Side-chain substitutions in a minibinder against an alphaproteobacterial toxin

The site on this target, the toxin component of a toxin-antitoxin system from Alphaproteobacteria, poses a mixed chemical problem. A binder must accommodate a strand bearing acidic side chains, a helix that mixes hydrophobic and small polar residues, and a neighbouring patch of valines. Nothing here is measured in a lab: both the structures and the effect of each substitution are computed.

Target sequence: MEIEFDPAKDEANRQKHGVGLSLALVVLSNLVGEIPDERHDYGEARINGFGLVVGRLYVCTYTLRGEVFRVISVRKANKREQSKWLSA

Starting minibinder, 89 residues: MRLKLDLPNRKEAEAMGLVYSVFAVENEKGEIVLLEAILDPAKRILTIAYVEDGKVVYLDFILTEEEAERFKDPKESSGVAAGVLVERQ

Modelled complex:
Amino acid sequence: MEIEFDPAKDEANRQKHGVGLSLALVVLSNLVGEIPDERHDYGEARINGFGLVVGRLYVCTYTLRGEVFRVISVRKANKREQSKWLSA
Amino acid sequence: MRLKLDLPNRKEAEAMGLVYSVFAVENEKGEIVLLEAILDPAKRILTIAYVEDGKVVYLDFILTEEEAERFKDPKESSGVAAGVLVERQ
């Protein structure tokens, strides 16, 4: 799998969420689910991918550019998202 | 920046009979680095992948039978991977 991202957005993600966008490689390799982002702010469809990283749920927001994942953000999942994807 | 991971994802790895894990280690700068580790249990080859200096780095280790069995236990897998990485780098 291949990802790409803007270094400026990578820095912004570190400042806001405490993690770099390269974490998307791990999140996208360990997905438990994906949801289309229904907010149509731009002409590109966005997807929220949910993946486990060391027992913790993360969310990666991305678009597809061919087979390359263009990563927009990566963050820890909130409690509502955890309940949705990790409920047994 | 562009990064390519030439390893199966969790679903693909499990379908191939491989053991998939993700774990964290602290590097020399005190930073937490997240690592992907995939074991081929038949060959006892553990592949560890991580990002360093904007590149994906791959390391292969041959595990003992004991290490491979411990890696299959989710409670043990990060300790096995971390120990192998530290002792054999």
């Amino acid at each position: 799998m291949e990802i790409e991202f803007d270094p400026a957005k990578d820095e912004a993600n570190r400042q806001k969420h405490g993690v770099g966008l390269s974490l998307a490689l791990v999140v996208l390799s360990n997905l438990v689910g994906e949801i289309p982002d229904e907010r149509h702010d731009y002409g590109e469809a966005r997807i929220n991918g949910f993946g486990l990283v060391v027992g913790r749920l993360y969310v990666c927001t991305y678009t597809l550019r061919g087979e390359v994942f263009r990563v927009i953000s990566v963050r820890k999942a909130n409690k509502r998202e955890q309940s949705k994807w990790l409920s047994a | 920046m562009r990064l390519k991971l030439d390893l199966p994802n969790r679903k693909e790895a499990e379908a191939m009979g491989l053991v998939y894990s993700v774990f964290a280690v602290e590097n020399e700068k005190g930073e937490i680095v997240l690592l992907e580790a995939i074991l081929d249990p038949a060959k006892r080859i553990l592949t560890i992948a991580y990002v360093e200096d904007g590149k994906v780095v791959y390391l292969d280790f041959i595990l003992t039978e004991e290490e491979a069995e411990r890696f299959k236990d989710p409670k043990e897998s990060s300790g096995v991977a971390a120990g192998v990485l530290v002792e054999r780098q």

In the starting design, binder M1, L3 and L5 form backbone hydrogen bonds with target F5, I3 and M1, pairing the first strands of the two chains. Binder N9, R10 and Y20 gather around target S29 and N30. Binder V22 lies against target V26, binder L34 against target L23 and V53, and binder V51 against target S22. Each mutant is made from, and compared with, the working design, meaning the highest-ranked sequence up to that point.

L3->M is predicted to bind worse. In the binder's first strand, leucine nestles among target I3, F5, S22 and L25, whereas the methionine mutant cannot be placed reliably on the target. Methionine is also hydrophobic, so the branched shape of leucine probably matters.

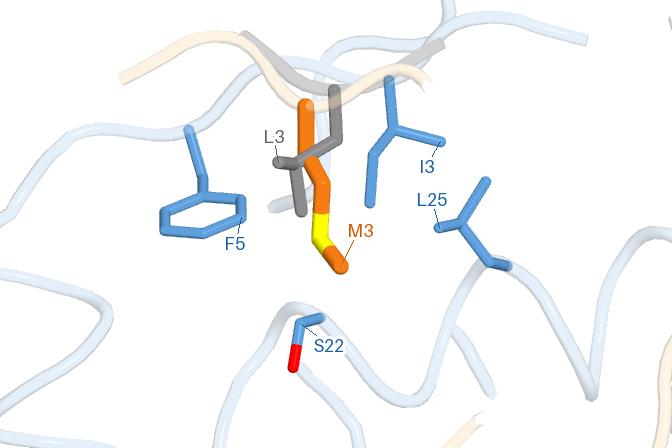
L3->M beside target I3, F5, S22 and L25, with the old side chain gray, the new one orange and target residues blue. Throughout, dashed lines are the polar contacts of just the one model drawn; the discussion ignores those that don't recur across predictions.

R2->V ranks worse. Binder R2, also in the first strand, lies along target E2 and E4 and forms salt bridges with them. Valine is short and uncharged, and losing this attraction may explain why the mutant has no well-defined position on the target.

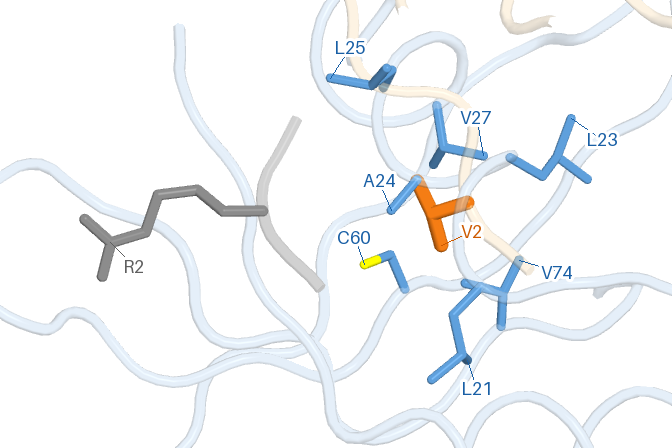
R2->V laid onto the earlier design's pose, with target L21, L23, A24 and L25 among the residues drawn.

R2->E comes out behind in the prediction. The arginine that complemented target E2 and E4 gives way to a residue sharing their negative charge. Repulsion is a plausible cause, although the modelled complex is too uncertain to show it.

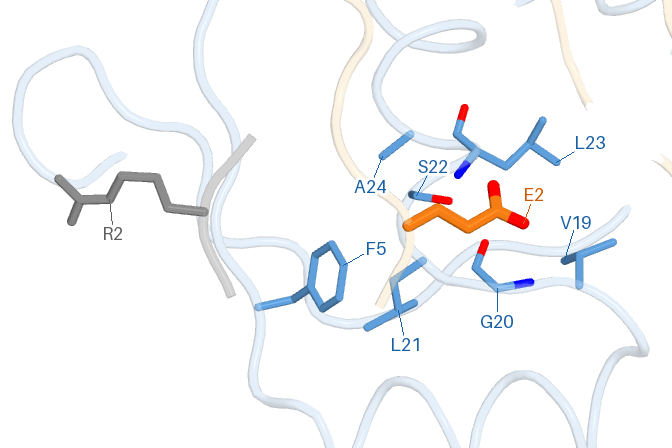
R2->E laid onto the earlier design's pose, with target residues including F5, L21, S22 and L23.

L3->Y is predicted to impair binding. No dependable arrangement of the chains emerges, and the large, hydroxyl-bearing ring may fit poorly where leucine sat among target I3, F5, S22 and L25. The starting sequence remains the working design.

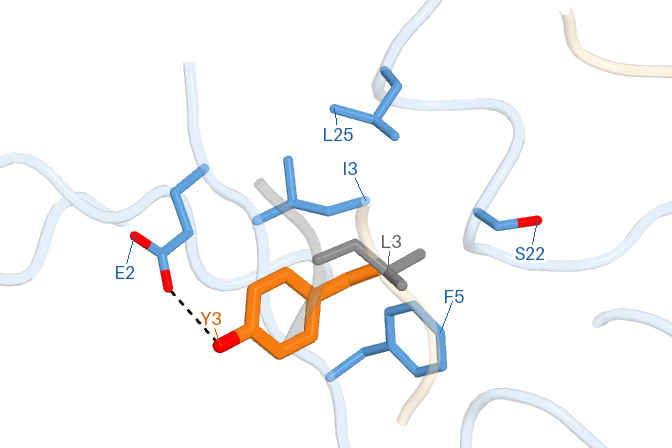
L3->Y with target E2, I3, F5, S22 and L25.

L34->Y is predicted to improve binding and is carried forward. From the binder's third strand, tyrosine keeps leucine's contacts with target L23 and V53 and also reaches V54. Its broad ring probably covers this hydrophobic patch more fully. Nearby, binder E36 gains a hydrogen bond to target S29.

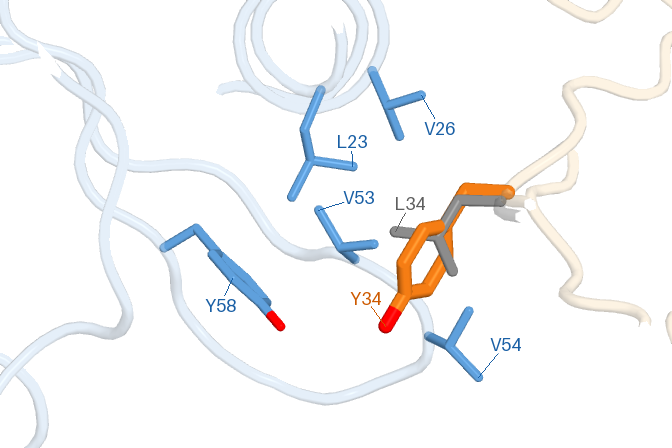
L34->Y with target L23, V26, V53, V54 and Y58.

F23->A/E36->V ranks far better, and both substitutions join the working design. Binder position 23, in the second strand, only grazes target V54 before and after. In the third strand, V36 gives up glutamate's hydrogen bond to target S29 and lightly brushes target V26. Meanwhile, binder Y20 gains a hydrogen bond to the backbone of target S29, and binder V22 reaches target V53. The smaller side chains may let the sheet settle closer, but this mutant cannot separate their contributions.

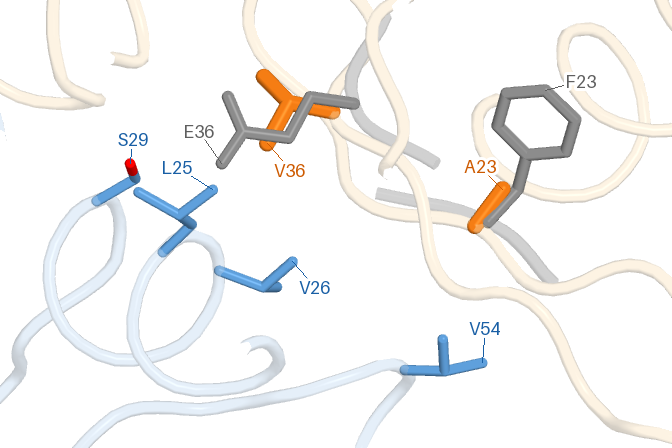
F23->A/E36->V with target L25, V26, S29 and V54.

R10->G is predicted to bind far worse. Binder R10, in the first helix, makes a backbone hydrogen bond with target S29, and both touches and hydrogen-bonds to target N30. With glycine, the binder's placement becomes uncertain, perhaps because the side chain is gone and the helix is more flexible.

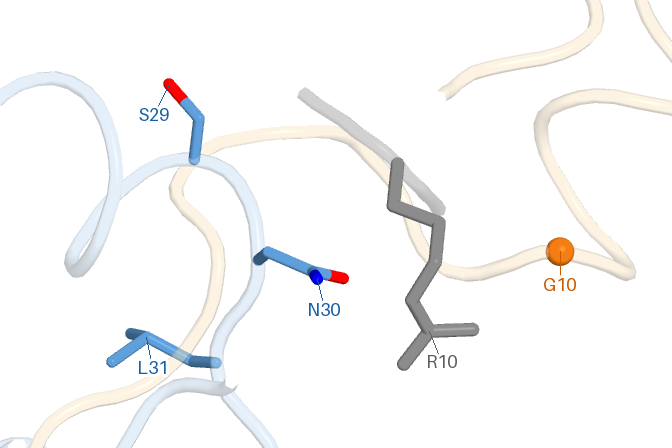
R10->G laid onto the earlier design's pose, with target S29, N30 and L31.

R10->K/A23->R comes out far behind in the prediction. Lysine preserves the positive charge, the backbone bond to target S29 and the contact with N30, but loses the hydrogen bond to N30. Binder R23, like alanine, scarcely meets target V54. The missing bond, the added bulk and charge at position 23, or both could be responsible.

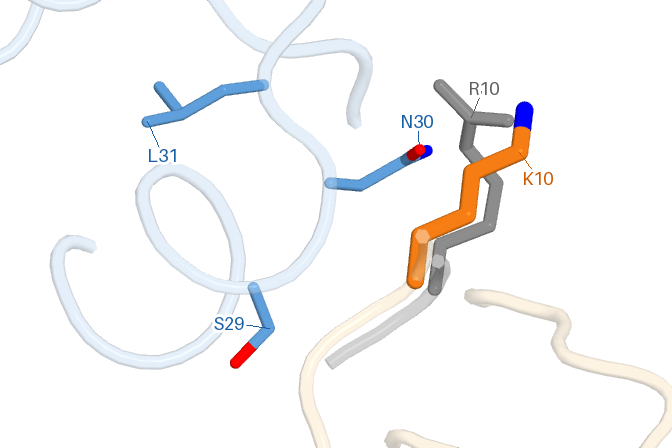
R10->K with target S29, N30 and L31.

N9->H ranks worse. This binder loop position rests against target S29 whether it carries a small amide or an imidazole ring, so the contacts do not explain the difference.

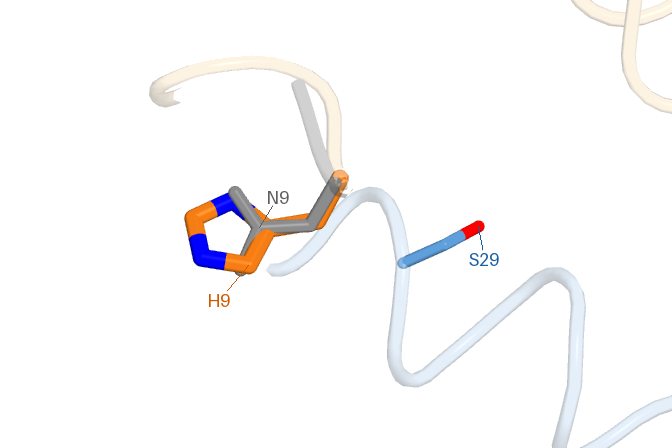
N9->H with target S29.

L5->A is predicted to impair binding severely. Alanine keeps the backbone hydrogen bond with target M1 but loses the packing against that methionine which leucine provides in the working design. The strand pairing therefore seems to need hydrophobic side-chain support at this end.

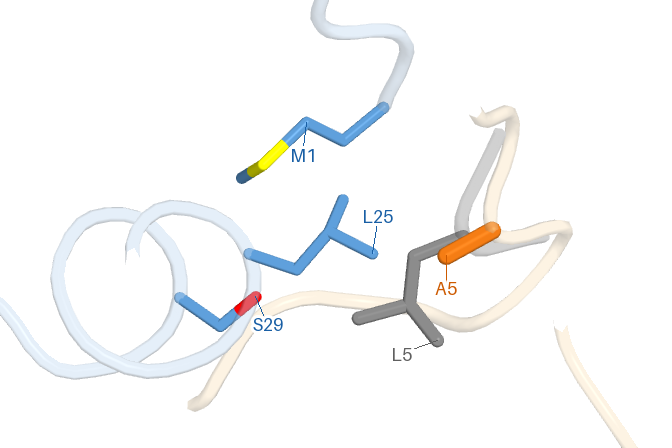
L5->A with target M1, L25 and S29.

With R2->V/Y34->M, the design ranks far worse. Binder V2 still touches target E2, but arginine's salt bridge to it disappears, along with contacts to target E4 and V68. Binder M34 retains target L23 and V53 but no longer meets V54. Both regions lose contact, and the share due to each substitution is unresolved.

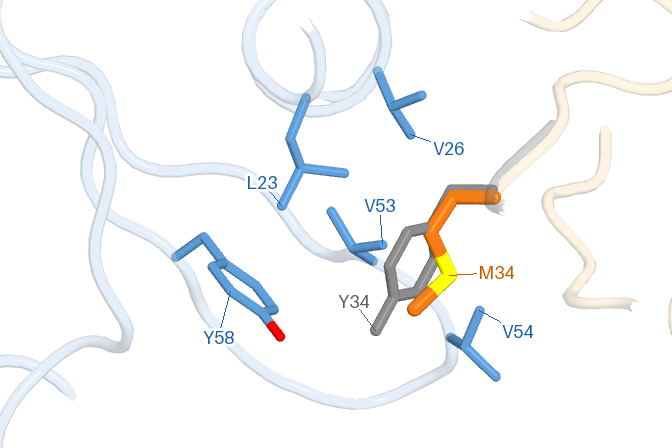
Y34->M with target L23, V26, V53, V54 and Y58.

L3->D is predicted to bind far worse. Aspartate makes no lasting contact with the target, probably because burying a carboxylate beside target I3, F5 and L25 is costly. The whole binder shifts: its M1 separates from target F5 and its R2 stops packing against target E2. Instead, binder V36 meets target L25, and binder V51 meets target F5 and L25.

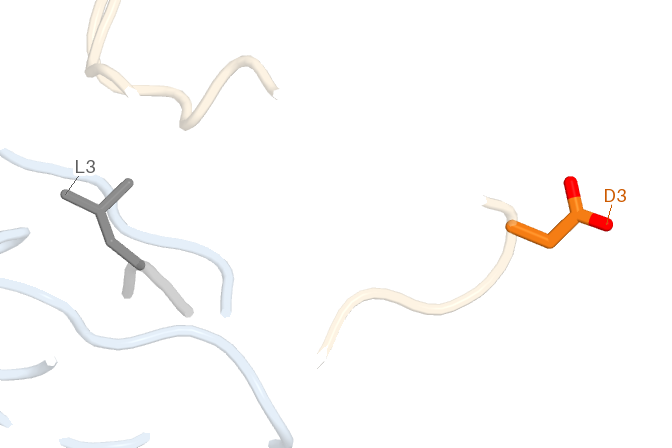
L3->D with the old binder laid onto the new pose and no target residue near enough to draw.

V36->R falls far behind in the prediction. Arginine replaces a light touch on target V26 with a hydrogen bond to target S29. Binder L5 also reaches target L25, and binder Y34 hydrogen-bonds to target Y58. However, binder Y20 loses its bond to the target S29 backbone, and binder V22 loses target V53. Both interactions were also absent with glutamate at position 36, suggesting that a long, charged residue here disturbs its neighbours.

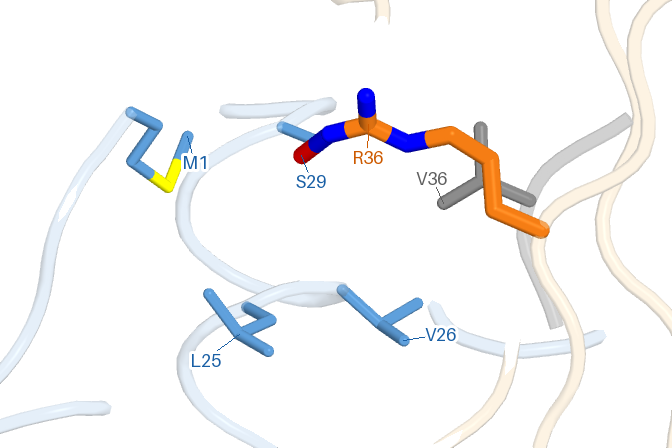
V36->R with target M1, L25, V26 and S29.

R10->N ranks about the same, and the working design keeps arginine. Asparagine reproduces the backbone bond to target S29 as well as the packing and hydrogen bond with N30, while binder Y20 adds a hydrogen bond to S29. Hydrogen bonding to target N30 thus appears more important here than length or positive charge.

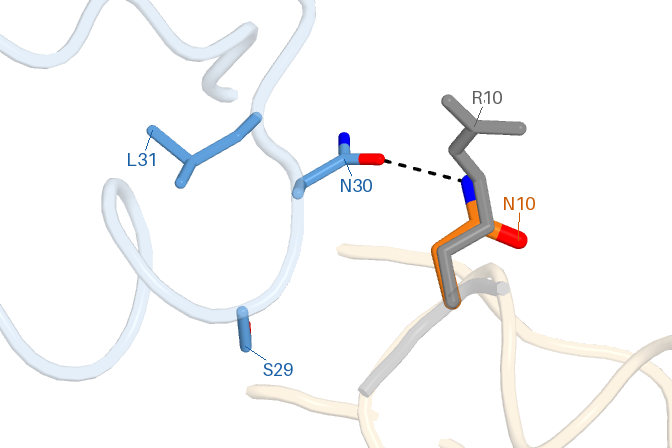
R10->N with target S29, N30 and L31.

Y34->A is predicted to bind worse. Removing the ring gives up target L23, V53 and V54, leaving alanine against target V26. Binder Y20 gains a hydrogen bond to target S29, which apparently does not offset the lost hydrophobic coverage.

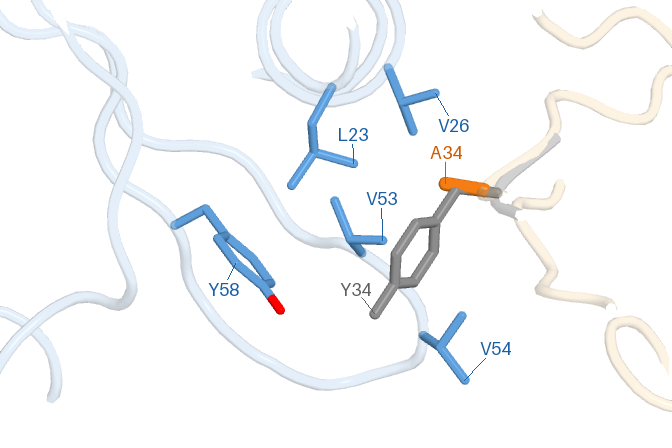
Y34->A with target L23, V26, V53, V54 and Y58.

A23->Y ranks far worse. Tyrosine has only the same marginal contact with target V54 as alanine. Elsewhere, binder Y20 loses its packing against target S29 and its bond to that residue's backbone, and binder V22 parts from target V53. This single substitution supports the inference that bulk at position 23 keeps the surrounding sheet from seating well.

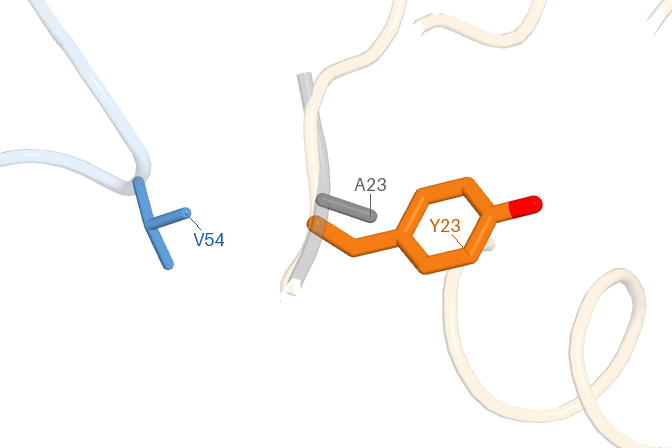
A23->Y with target V54.

N9->F/A23->L is predicted to impair binding greatly. Phenylalanine keeps the binder loop's contact with target S29 and adds target M1, while leucine, like alanine, just skims target V54. Binder Y20 loses its hydrogen bond to the target S29 backbone. That loss echoes the effect of tyrosine at position 23, although F9 may also contribute.

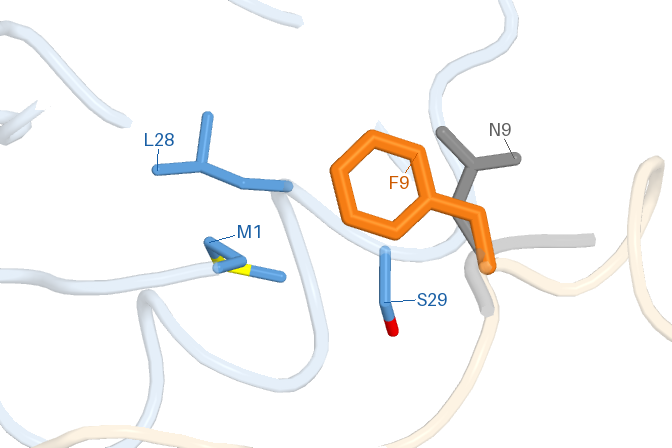
N9->F with target M1, L28 and S29.

V22->T comes out ahead in the prediction and is retained. Threonine resembles valine in shape but has a hydroxyl in place of one methyl group. From the binder's second strand, it stays against target V26 and exchanges contact with target V53 for a hydrogen bond to the backbone of target V54. Binder Y20 also gains a hydrogen bond to target S29. Satisfying a backbone polar group without adding bulk plausibly accounts for the gain.

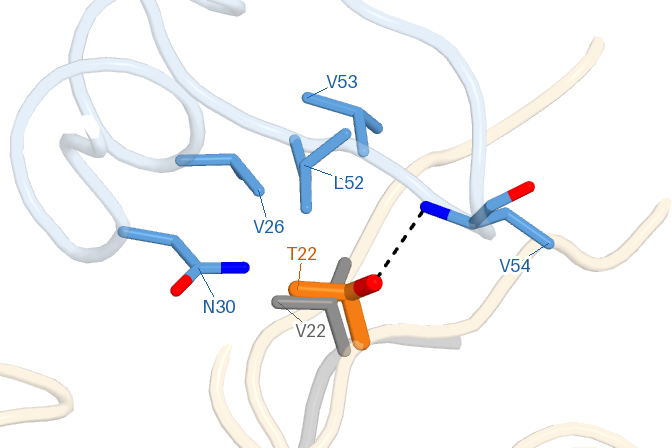
V22->T with target V26, N30, L52, V53 and V54.

The best design overall carries V22->T/F23->A/L34->Y/E36->V. It ranks far better than the starting design, and its interface is predicted with confidence.

Final sequence: MRLKLDLPNRKEAEAMGLVYSTAAVENEKGEIVYLVAILDPAKRILTIAYVEDGKVVYLDFILTEEEAERFKDPKESSGVAAGVLVERQ

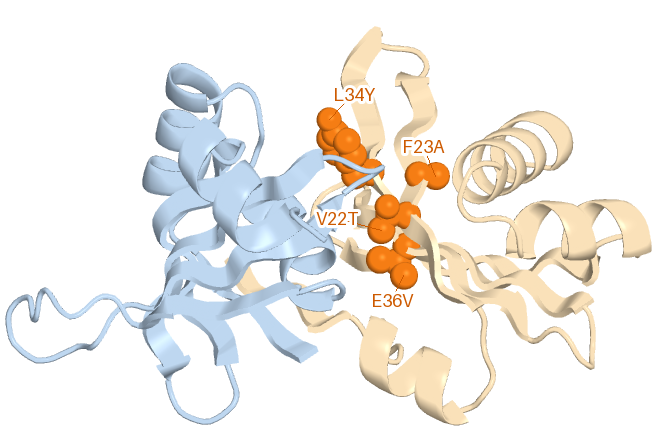
The whole final complex, with the target pale blue, the binder pale orange and the side chains that differ from the start as orange spheres.

The predictions favor a binder whose first strand pairs with the target's first strand and backs that pairing with suitable side chains. At binder position 2 they prefer arginine, facing target E2 and E4, over valine or glutamate. Position 3 does better with leucine than with methionine, tyrosine or aspartate, and leucine at position 5 supplies packing against target M1 that alanine lacks. Around target S29 and N30, the favored arrangement keeps binder N9 and Y20, with a residue at position 10 that hydrogen-bonds to N30, as arginine and asparagine both do.

Across the binder's sheet, the predictions favor tyrosine at position 34 over the hydrophobic patch at target L23 and V53, and threonine at position 22 within reach of the target V54 backbone. Binder positions 23 and 36 fare best as compact, nonpolar alanine and valine. Bulk at 23 and a long, charged side chain at 36 are best avoided, since in the modelled complexes they cost neighbouring residues their contacts with the target.